A tyrosine closed the target's chain, and this last residue lay within the site we followed, among loops and stretches of helix. The target was a peptidase M15C domain-containing protein from Acidobacteriota, possibly just one domain of it, and the binder was a nanobody.

Target sequence: MSQSLGADAVAPTRVITPPHGLDQIVTTFGNIFDYIREDHTLDPEWQAEALQQVPLPFALPLSWDRSRTVQRISCHKLLAQTCADIFLRIQSAGLQGQTTSFGGCFAFRPQRTGAKLSTHAWGIALDLNPESNAQGTAGNMNPRVVAIFKEVGFAWGGEWQGSKRDPMHFQFCTGY

Starting nanobody: EVQLVESGGGLVQAGGSLRLSCVASGITIQFHILAWYRQPPGNERDWVATIFAGYIYYADSVKGRFTVSRDNAKNTLYLQMNSLEPEDTATYYCWDQRHNIWGQGTLVTVSS

The predicted pose of the binder on its target:
Amino acid sequence: MSQSLGADAVAPTRVITPPHGLDQIVTTFGNIFDYIREDHTLDPEWQAEALQQVPLPFALPLSWDRSRTVQRISCHKLLAQTCADIFLRIQSAGLQGQTTSFGGCFAFRPQRTGAKLSTHAWGIALDLNPESNAQGTAGNMNPRVVAIFKEVGFAWGGEWQGSKRDPMHFQFCTGY
Amino acid sequence: EVQLVESGGGLVQAGGSLRLSCVASGITIQFHILAWYRQPPGNERDWVATIFAGYIYYADSVKGRFTVSRDNAKNTLYLQMNSLEPEDTATYYCWDQRHNIWGQGTLVTVSS
Repeated sequence: MSQSLGADAVAPTRVITPPHGLDQIVTTFGNIFDYIREDHTLDPEWQAEALQQVPLPFALPLSWDRSRTVQRISCHKLLAQTCADIFLRIQSAGLQGQTTSFGGCFAFRPQRTGAKLSTHAWGIALDLNPESNAQGTAGNMNPRVVAIFKEVGFAWGGEWQGSKRDPMHFQFCTGY
Repeated sequence: EVQLVESGGGLVQAGGSLRLSCVASGITIQFHILAWYRQPPGNERDWVATIFAGYIYYADSVKGRFTVSRDNAKNTLYLQMNSLEPEDTATYYCWDQRHNIWGQGTLVTVSS
């Protein structure tokens, strides 16, 4: 049976509401904690079941290895179209120059503060331009780029208070 | 059922030390993401420290004064608090991220 089985395979599942808090993140995007092995490694079935490769309309340098670029990112499958649309909107607005590097989408790690598991572990967060948008600073993220993310339901870390402020970071959830 | 029970709080003079314990049941703490938080009177909970994947992370305000340790045989997480200051006064909670479960807390009061 092909995915040409009508609109129900496309339209209703592409618009989801950002979850609020850990319990709703787990319910919406999956219980990653069931995939953490006793040696604290992540079972690769998590990536196979929850994530999808998303092509980008332009290449981005990797912030952690500036000699490399990517034209696809790994994000949660339920957000795959949303993430693709974000970068298409960035390109259509002529804002590619405002996205100087890619800081990650999927990463199994704690938050940089260490307080809890990063939303990147669900593949529901994106970091852009970390070199000029360090946590705890005001950063210089372009407001039109911020607006594009917010229009599709992402929260922006640049609006967080104090040492939690994270202008590189966008995530598809609140209350986390 | 998963439960976390904190103990070891009390009244202590500034500059003093306390050791808090968080005893877990229904989970094996060795394999979980566990954290200490604190809630000063009339304020929101503030993160103190986390143990994750064998690494321990500290809030800047407690680095060098607080130490987290774990005793897997006793299924207990510890917070050793040294050089206590009045601003450390709070109810201290442990948190298991996997189950999103909090303990009931233990009160630490630091007098000047």

Every structure and verdict here reflected a model's prediction of the interface, and none came from the lab. Each step tested a mutation in the running best, at first the starting nanobody. Numbering ran sequentially along each chain, without an antibody scheme.

## Step 1: Asn100Glu

We began in CDR3 with asparagine 100 to glutamate. The asparagine had rested against the target's Leu22 and hydrogen-bonded to its Asp23. The effect on binding was a probable impairment. Glutamate kept neither contact and put a negative charge near Asp23, so repulsion probably compounded the lost bond.

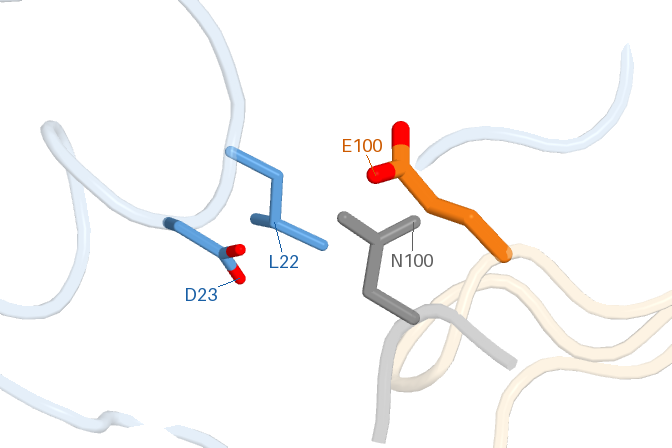
Asparagine 100 to glutamate near Leu22 and Asp23, with the old side chain gray, the new one orange and target residues blue. The close-ups each come from a single predicted structure, whose polar contacts are dashed; the text goes by what most predictions agree on, which may be fewer bonds.

## Step 2: Ala35Ile

Next came alanine 35 to isoleucine in CDR1, where the alanine had just grazed the target's Ala115. Owing to this mutation, the complex was predicted to weaken. The model could not place the binder reliably, perhaps because a branched side chain needed more room than was available.

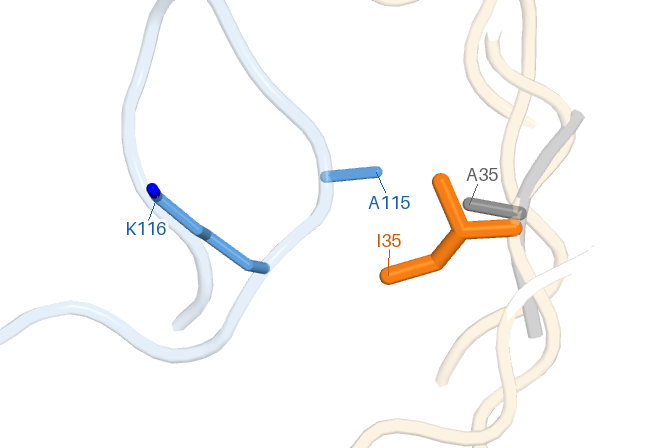
Alanine 35 to isoleucine, with the target's Ala115 and Lys116.

## Step 3: Asn100Ser

Asparagine 100 to serine returned to the amide that met the target's Leu22 and Asp23. In this variant, predicted recognition was far poorer than in the running best. No dependable arrangement emerged. Serine added no charge, but it may have been too short to reproduce asparagine's contacts.

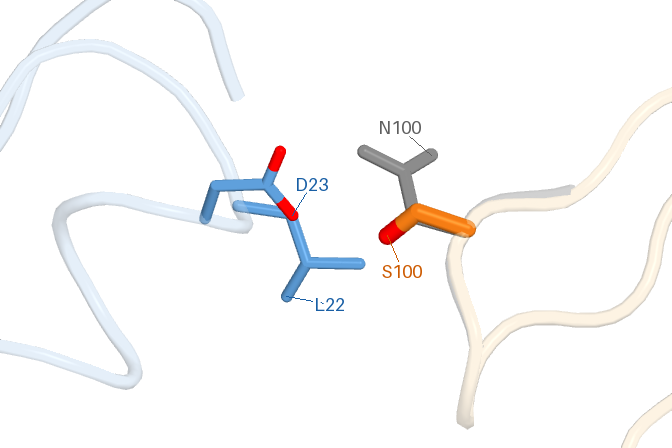
Asparagine 100 to serine, overlaid on the earlier design's pose, with the target's Leu22 and Asp23.

## Step 4: Gln97Phe

Glutamine 97 to phenylalanine altered a CDR3 residue that lay against the target's Phe33, Lys116 and Leu117, hydrogen-bonding to the Leu117 backbone and to the terminal Tyr176. The mutation presumably made the binder far inferior to the running best. Its placement became uncertain, and a rigid ring probably fitted badly where a slender, flexible amide had been.

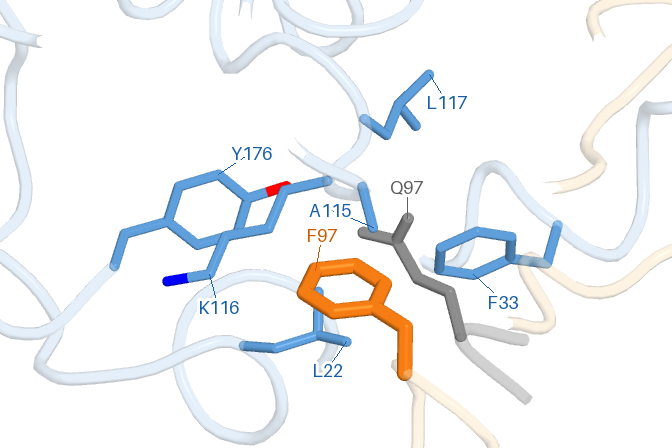
Glutamine 97 to phenylalanine, with target residues including Phe33, Lys116, Leu117 and Tyr176.

## Step 5: Tyr55Asp

Tyrosine 55 to aspartate changed a CDR2 residue with no consistent target contact. The model indicated greatly improved binding, and this became the running best. Aspartate made no lasting contact either, while the binder's Phe52 left the target's Phe108 and the binder's Tyr57 left its Pro110. The contacts did not explain the gain.

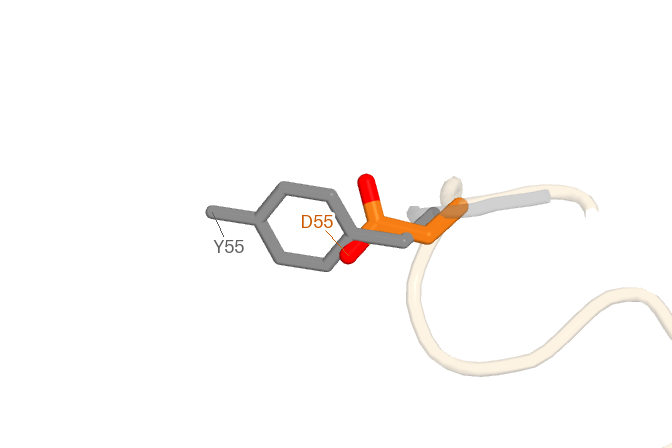
Tyrosine 55 to aspartate, with no target residue near enough to draw.

## Step 6: Ala53Leu

Nearby, alanine 53 to leucine enlarged a side chain that touched the target's His40. Swapped into the running best, it boosted predicted binding and was carried forward with Asp55. Leucine kept His40 and reached the target's Ile36, plausibly burying more nonpolar surface. The binder's Phe52 also met the target's Lys116 and its Tyr57 regained Pro110, although its Arg98 lost a hydrogen bond to the backbone of the target's Phe33.

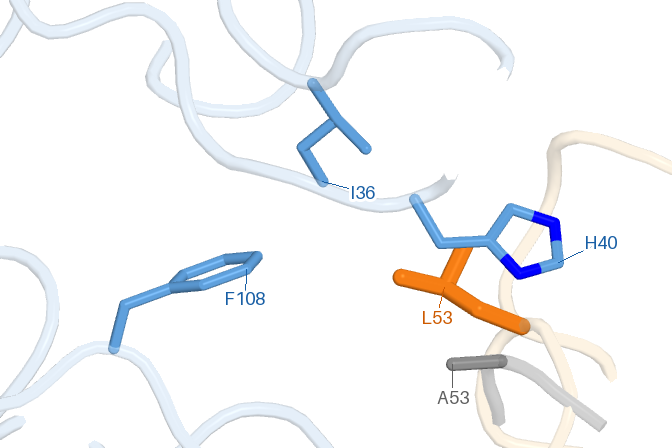
Alanine 53 to leucine, with the target's Ile36, His40 and Phe108.

## Step 7: Arg98Val

Arginine 98 to valine replaced a CDR3 residue that leaned on the target's Phe33 and formed a salt bridge with its Asp34. For binding, this was a probable wash, and arginine stayed. Valine kept only the Phe33 contact, suggesting that the salt bridge contributed little, as is common when water competes for the charges.

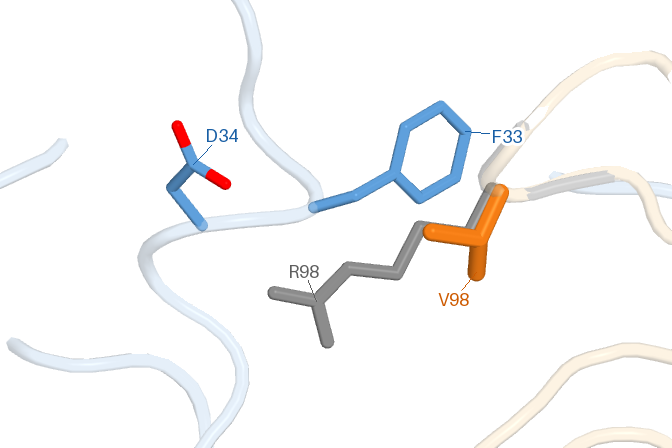
Arginine 98 to valine, with the target's Phe33 and Asp34.

## Step 8: Tyr57Thr

Tyrosine 57 to threonine removed a CDR2 ring that lay across the target's Pro110 and Gly114. With it, the modelled complex weakened sharply. The binder found no convincing position. Proline and glycine offer good resting surfaces for a flat ring, and threonine was probably too small to cover them.

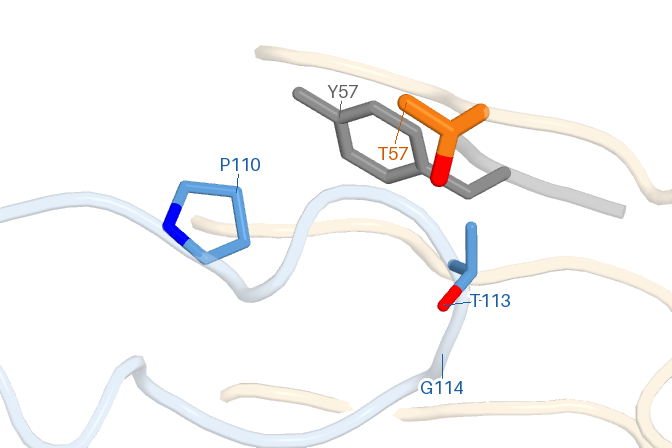
Tyrosine 57 to threonine, with the target's Pro110, Thr113 and Gly114.

## Step 9: Leu53Phe

Leucine 53 to phenylalanine revisited the side chain against the target's Ile36 and His40. Predicted recognition was about equal to that of the running best, so leucine remained. The ring kept these partners and added the target's Phe108, but the binder's Tyr57 slipped off Pro110. Gain and loss may have cancelled.

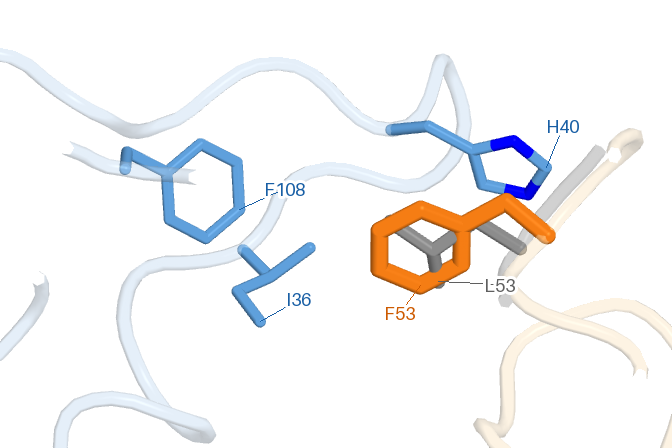
Leucine 53 to phenylalanine, with the target's Ile36, His40 and Phe108.

## Step 10: Gly54Thr

Glycine 54 to threonine added a side chain where the binder's backbone hydrogen-bonded to the target's His40. This presumably left binding on par with the running best, and it was not kept. Threonine lay against His40 in place of that bond, and the binder's Arg98 recovered its bond to the target's Phe33 backbone, apparently an even trade.

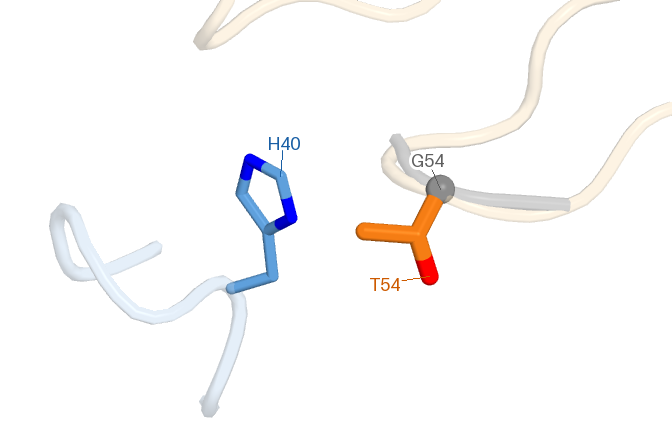
Glycine 54 to threonine, with the target's His40.

## Step 11: Leu53Asn

Leucine 53 to asparagine put a polar group of similar size where leucine met the target's Ile36 and His40. The model indicated impaired binding. Asparagine held His40 but lost Ile36, and the binder's Phe52 and Tyr57 let go of the target's Lys116 and Pro110, respectively. Since leucine and phenylalanine both reached Ile36, a sizeable hydrophobic group seemed to be what counted.

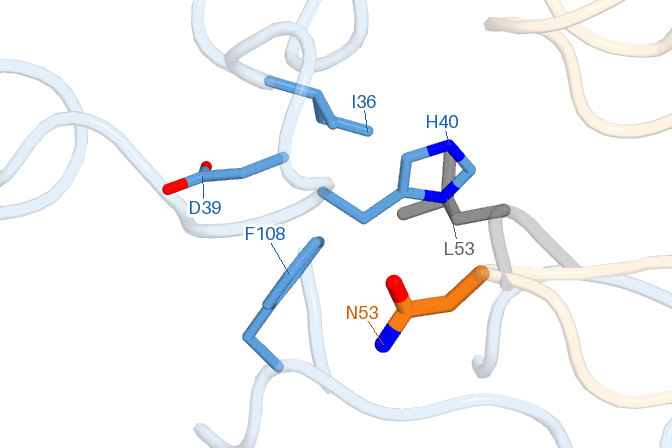
Leucine 53 to asparagine, with the target's Ile36, Asp39, His40 and Phe108.

## Step 12: Phe31Tyr

Phenylalanine 31 to tyrosine added a hydroxyl to the CDR1 ring beside the target's Glu38. Swapped into the running best, it did not appreciably alter predicted binding, and phenylalanine stayed. Tyrosine made the same contact, and its hydroxyl apparently found no useful partner.

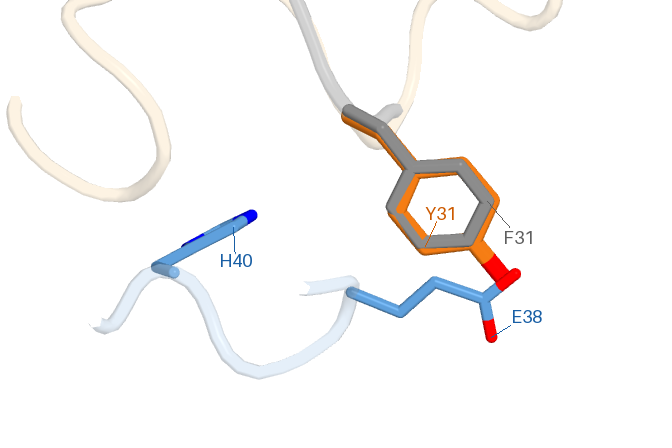
Phenylalanine 31 to tyrosine, with the target's Glu38 and His40.

## Step 13: Tyr57Leu

Tyrosine 57 to leucine put an aliphatic group in place of the ring over the target's Pro110 and Gly114. The verdict on binding was a probable impairment, and a large one. Leucine touched Pro110 but missed Gly114, and the binder's Phe52 lost the target's Lys116. Hydrophobicity without the ring's breadth seemed insufficient.

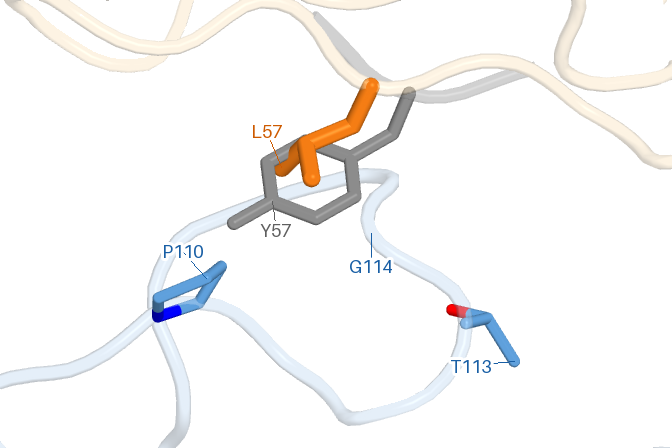
Tyrosine 57 to leucine, with the target's Pro110, Thr113 and Gly114.

## Step 14: Phe52His

Phenylalanine 52 to histidine changed the CDR2 ring nestled among the target's Arg109, Pro110, Lys116 and Leu117. Owing to this mutation, the complex was predicted to weaken greatly. The binder shifted, and histidine retained only Pro110 and Leu117. A smaller, more polar ring probably made a poorer partner for the hydrocarbon stems of the arginine and lysine.

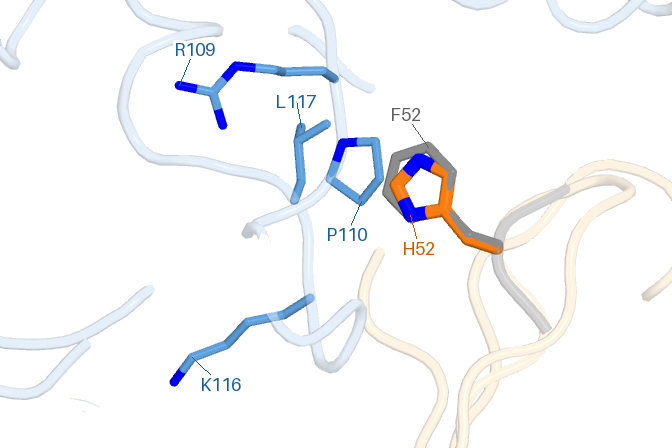
Phenylalanine 52 to histidine, with the target's Arg109, Pro110, Lys116 and Leu117.

## Step 15: Asn100Asp

Asparagine 100 to aspartate preserved the shape of the residue that touched the target's Leu22 and bonded to its Asp23. Modelled recognition was far poorer than in the running best. Aspartate still reached Leu22, but a hydrogen-bond donor had become a like charge beside Asp23. Taken with glutamate and serine, this suggested a need for a neutral donor of the right length.

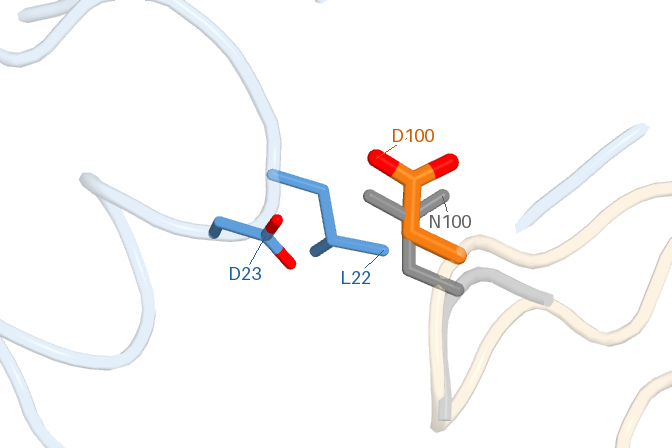
Asparagine 100 to aspartate, with the target's Leu22 and Asp23.

## Step 16: Tyr57Gln

Tyrosine 57 to glutamine offered a flexible amide where the ring had spanned the target's Pro110 and Gly114. Presumably it made the binder far inferior to the running best. Glutamine kept Gly114 and lost Pro110, the reverse of leucine, and the binder's Phe52 again left the target's Lys116. Covering only part of this surface appeared inadequate.

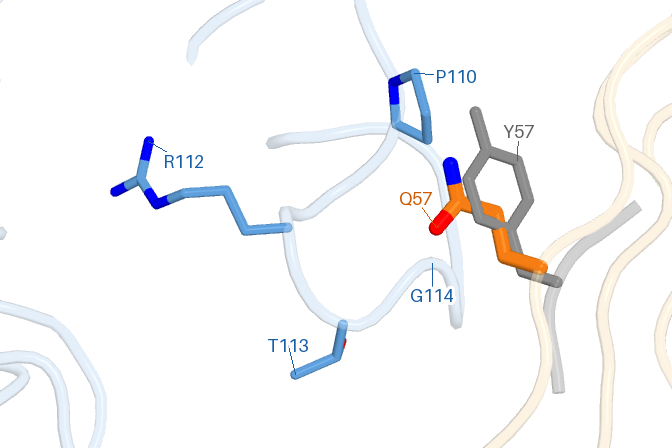
Tyrosine 57 to glutamine, with the target's Pro110, Arg112, Thr113 and Gly114.

## Step 17: Tyr57Lys

Tyrosine 57 to lysine brought a long, charged chain to the ring's place on the target's Pro110 and Gly114. The model indicated severely impaired binding. Lysine touched Gly114 and hydrogen-bonded to the backbone of the target's Gln111 and Arg112, but it lost Pro110. The new bonds seemingly could not replace a broad aromatic face.

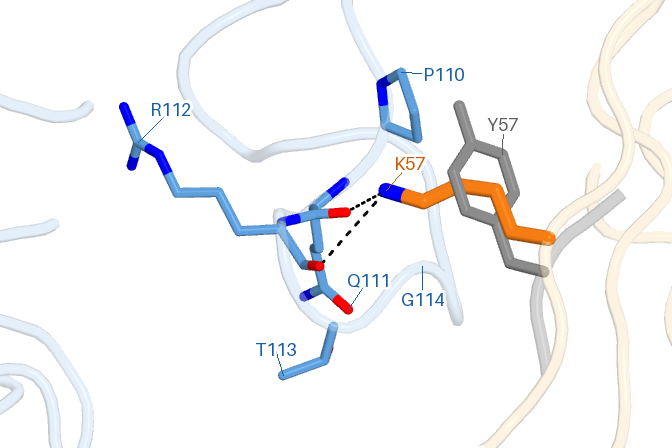
Tyrosine 57 to lysine, with the target's loop from Pro110 to Gly114.

## Step 18: Gln97Tyr

Glutamine 97 to tyrosine replaced a residue that now touched the target's Leu22, Phe33 and Lys116 and hydrogen-bonded to its Leu117 backbone and Tyr176. Swapped into the running best, it greatly impaired predicted binding. Tyrosine kept all these interactions and also pressed against Leu117 and Tyr176. In CDR2, however, Thr50 traded its bond to the target's Ala115 backbone for one to Gly114, while Phe52 and Tyr57 lost the target's Lys116 and Gly114, respectively. As with phenylalanine, the ring was probably too bulky, here disturbing the fit elsewhere.

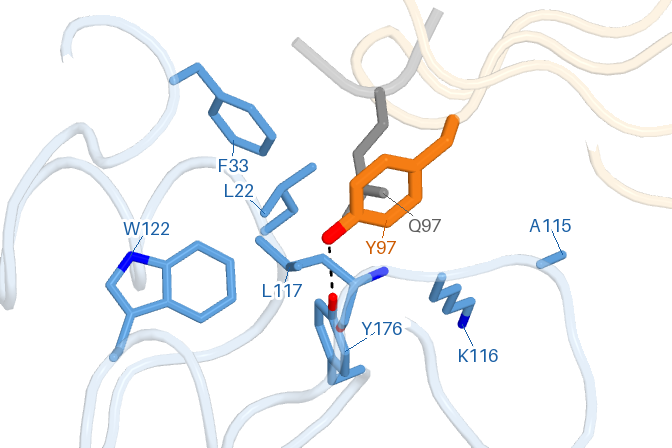
Glutamine 97 to tyrosine, with target residues including Leu22, Phe33, Lys116, Leu117 and Tyr176.

## What the predictions favored

The best design overall carried tyrosine 55 to aspartate and alanine 53 to leucine. It was predicted to bind far better than the start, with a confidently modelled interface.

Final nanobody: EVQLVESGGGLVQAGGSLRLSCVASGITIQFHILAWYRQPPGNERDWVATIFLGDIYYADSVKGRFTVSRDNAKNTLYLQMNSLEPEDTATYYCWDQRHNIWGQGTLVTVSS

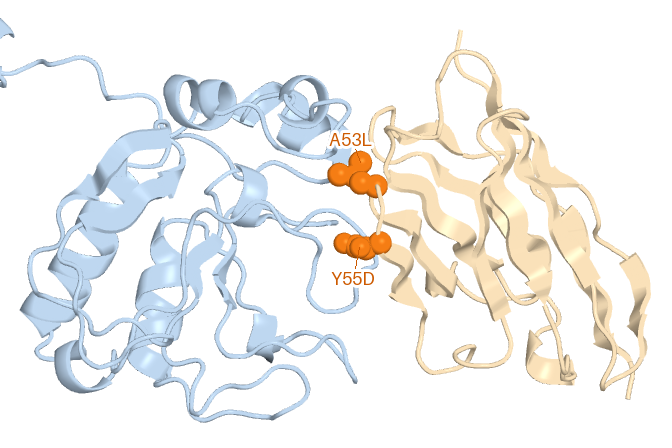
The final complex, with the target pale blue, the binder pale orange and side chains that differ from the start as orange spheres.

In CDR2, the predictions favored broad rings against the target's loop from Arg109 to Leu117: phenylalanine at 52, and tyrosine at 57 spanning Pro110 and Gly114. Position 53 wanted leucine or phenylalanine against the target's Ile36 and His40, and aspartate was strongly preferred to tyrosine at 55, for reasons unexplained. In CDR3, they favored neutral amides, with Gln97 bonding to the target's Leu117 backbone and Tyr176, and Asn100 to its Asp23. The binder's Gln30, Trp47, Thr50 and Trp95 also made contact but were never varied, while positions 31, 54 and 98 tolerated the replacements tried.

The changes to avoid, on these predictions, were extra bulk at 35, histidine at 52, a polar group at 53, loss of the ring at 57, a ring at 97, and an acid or a shortened side chain at 100.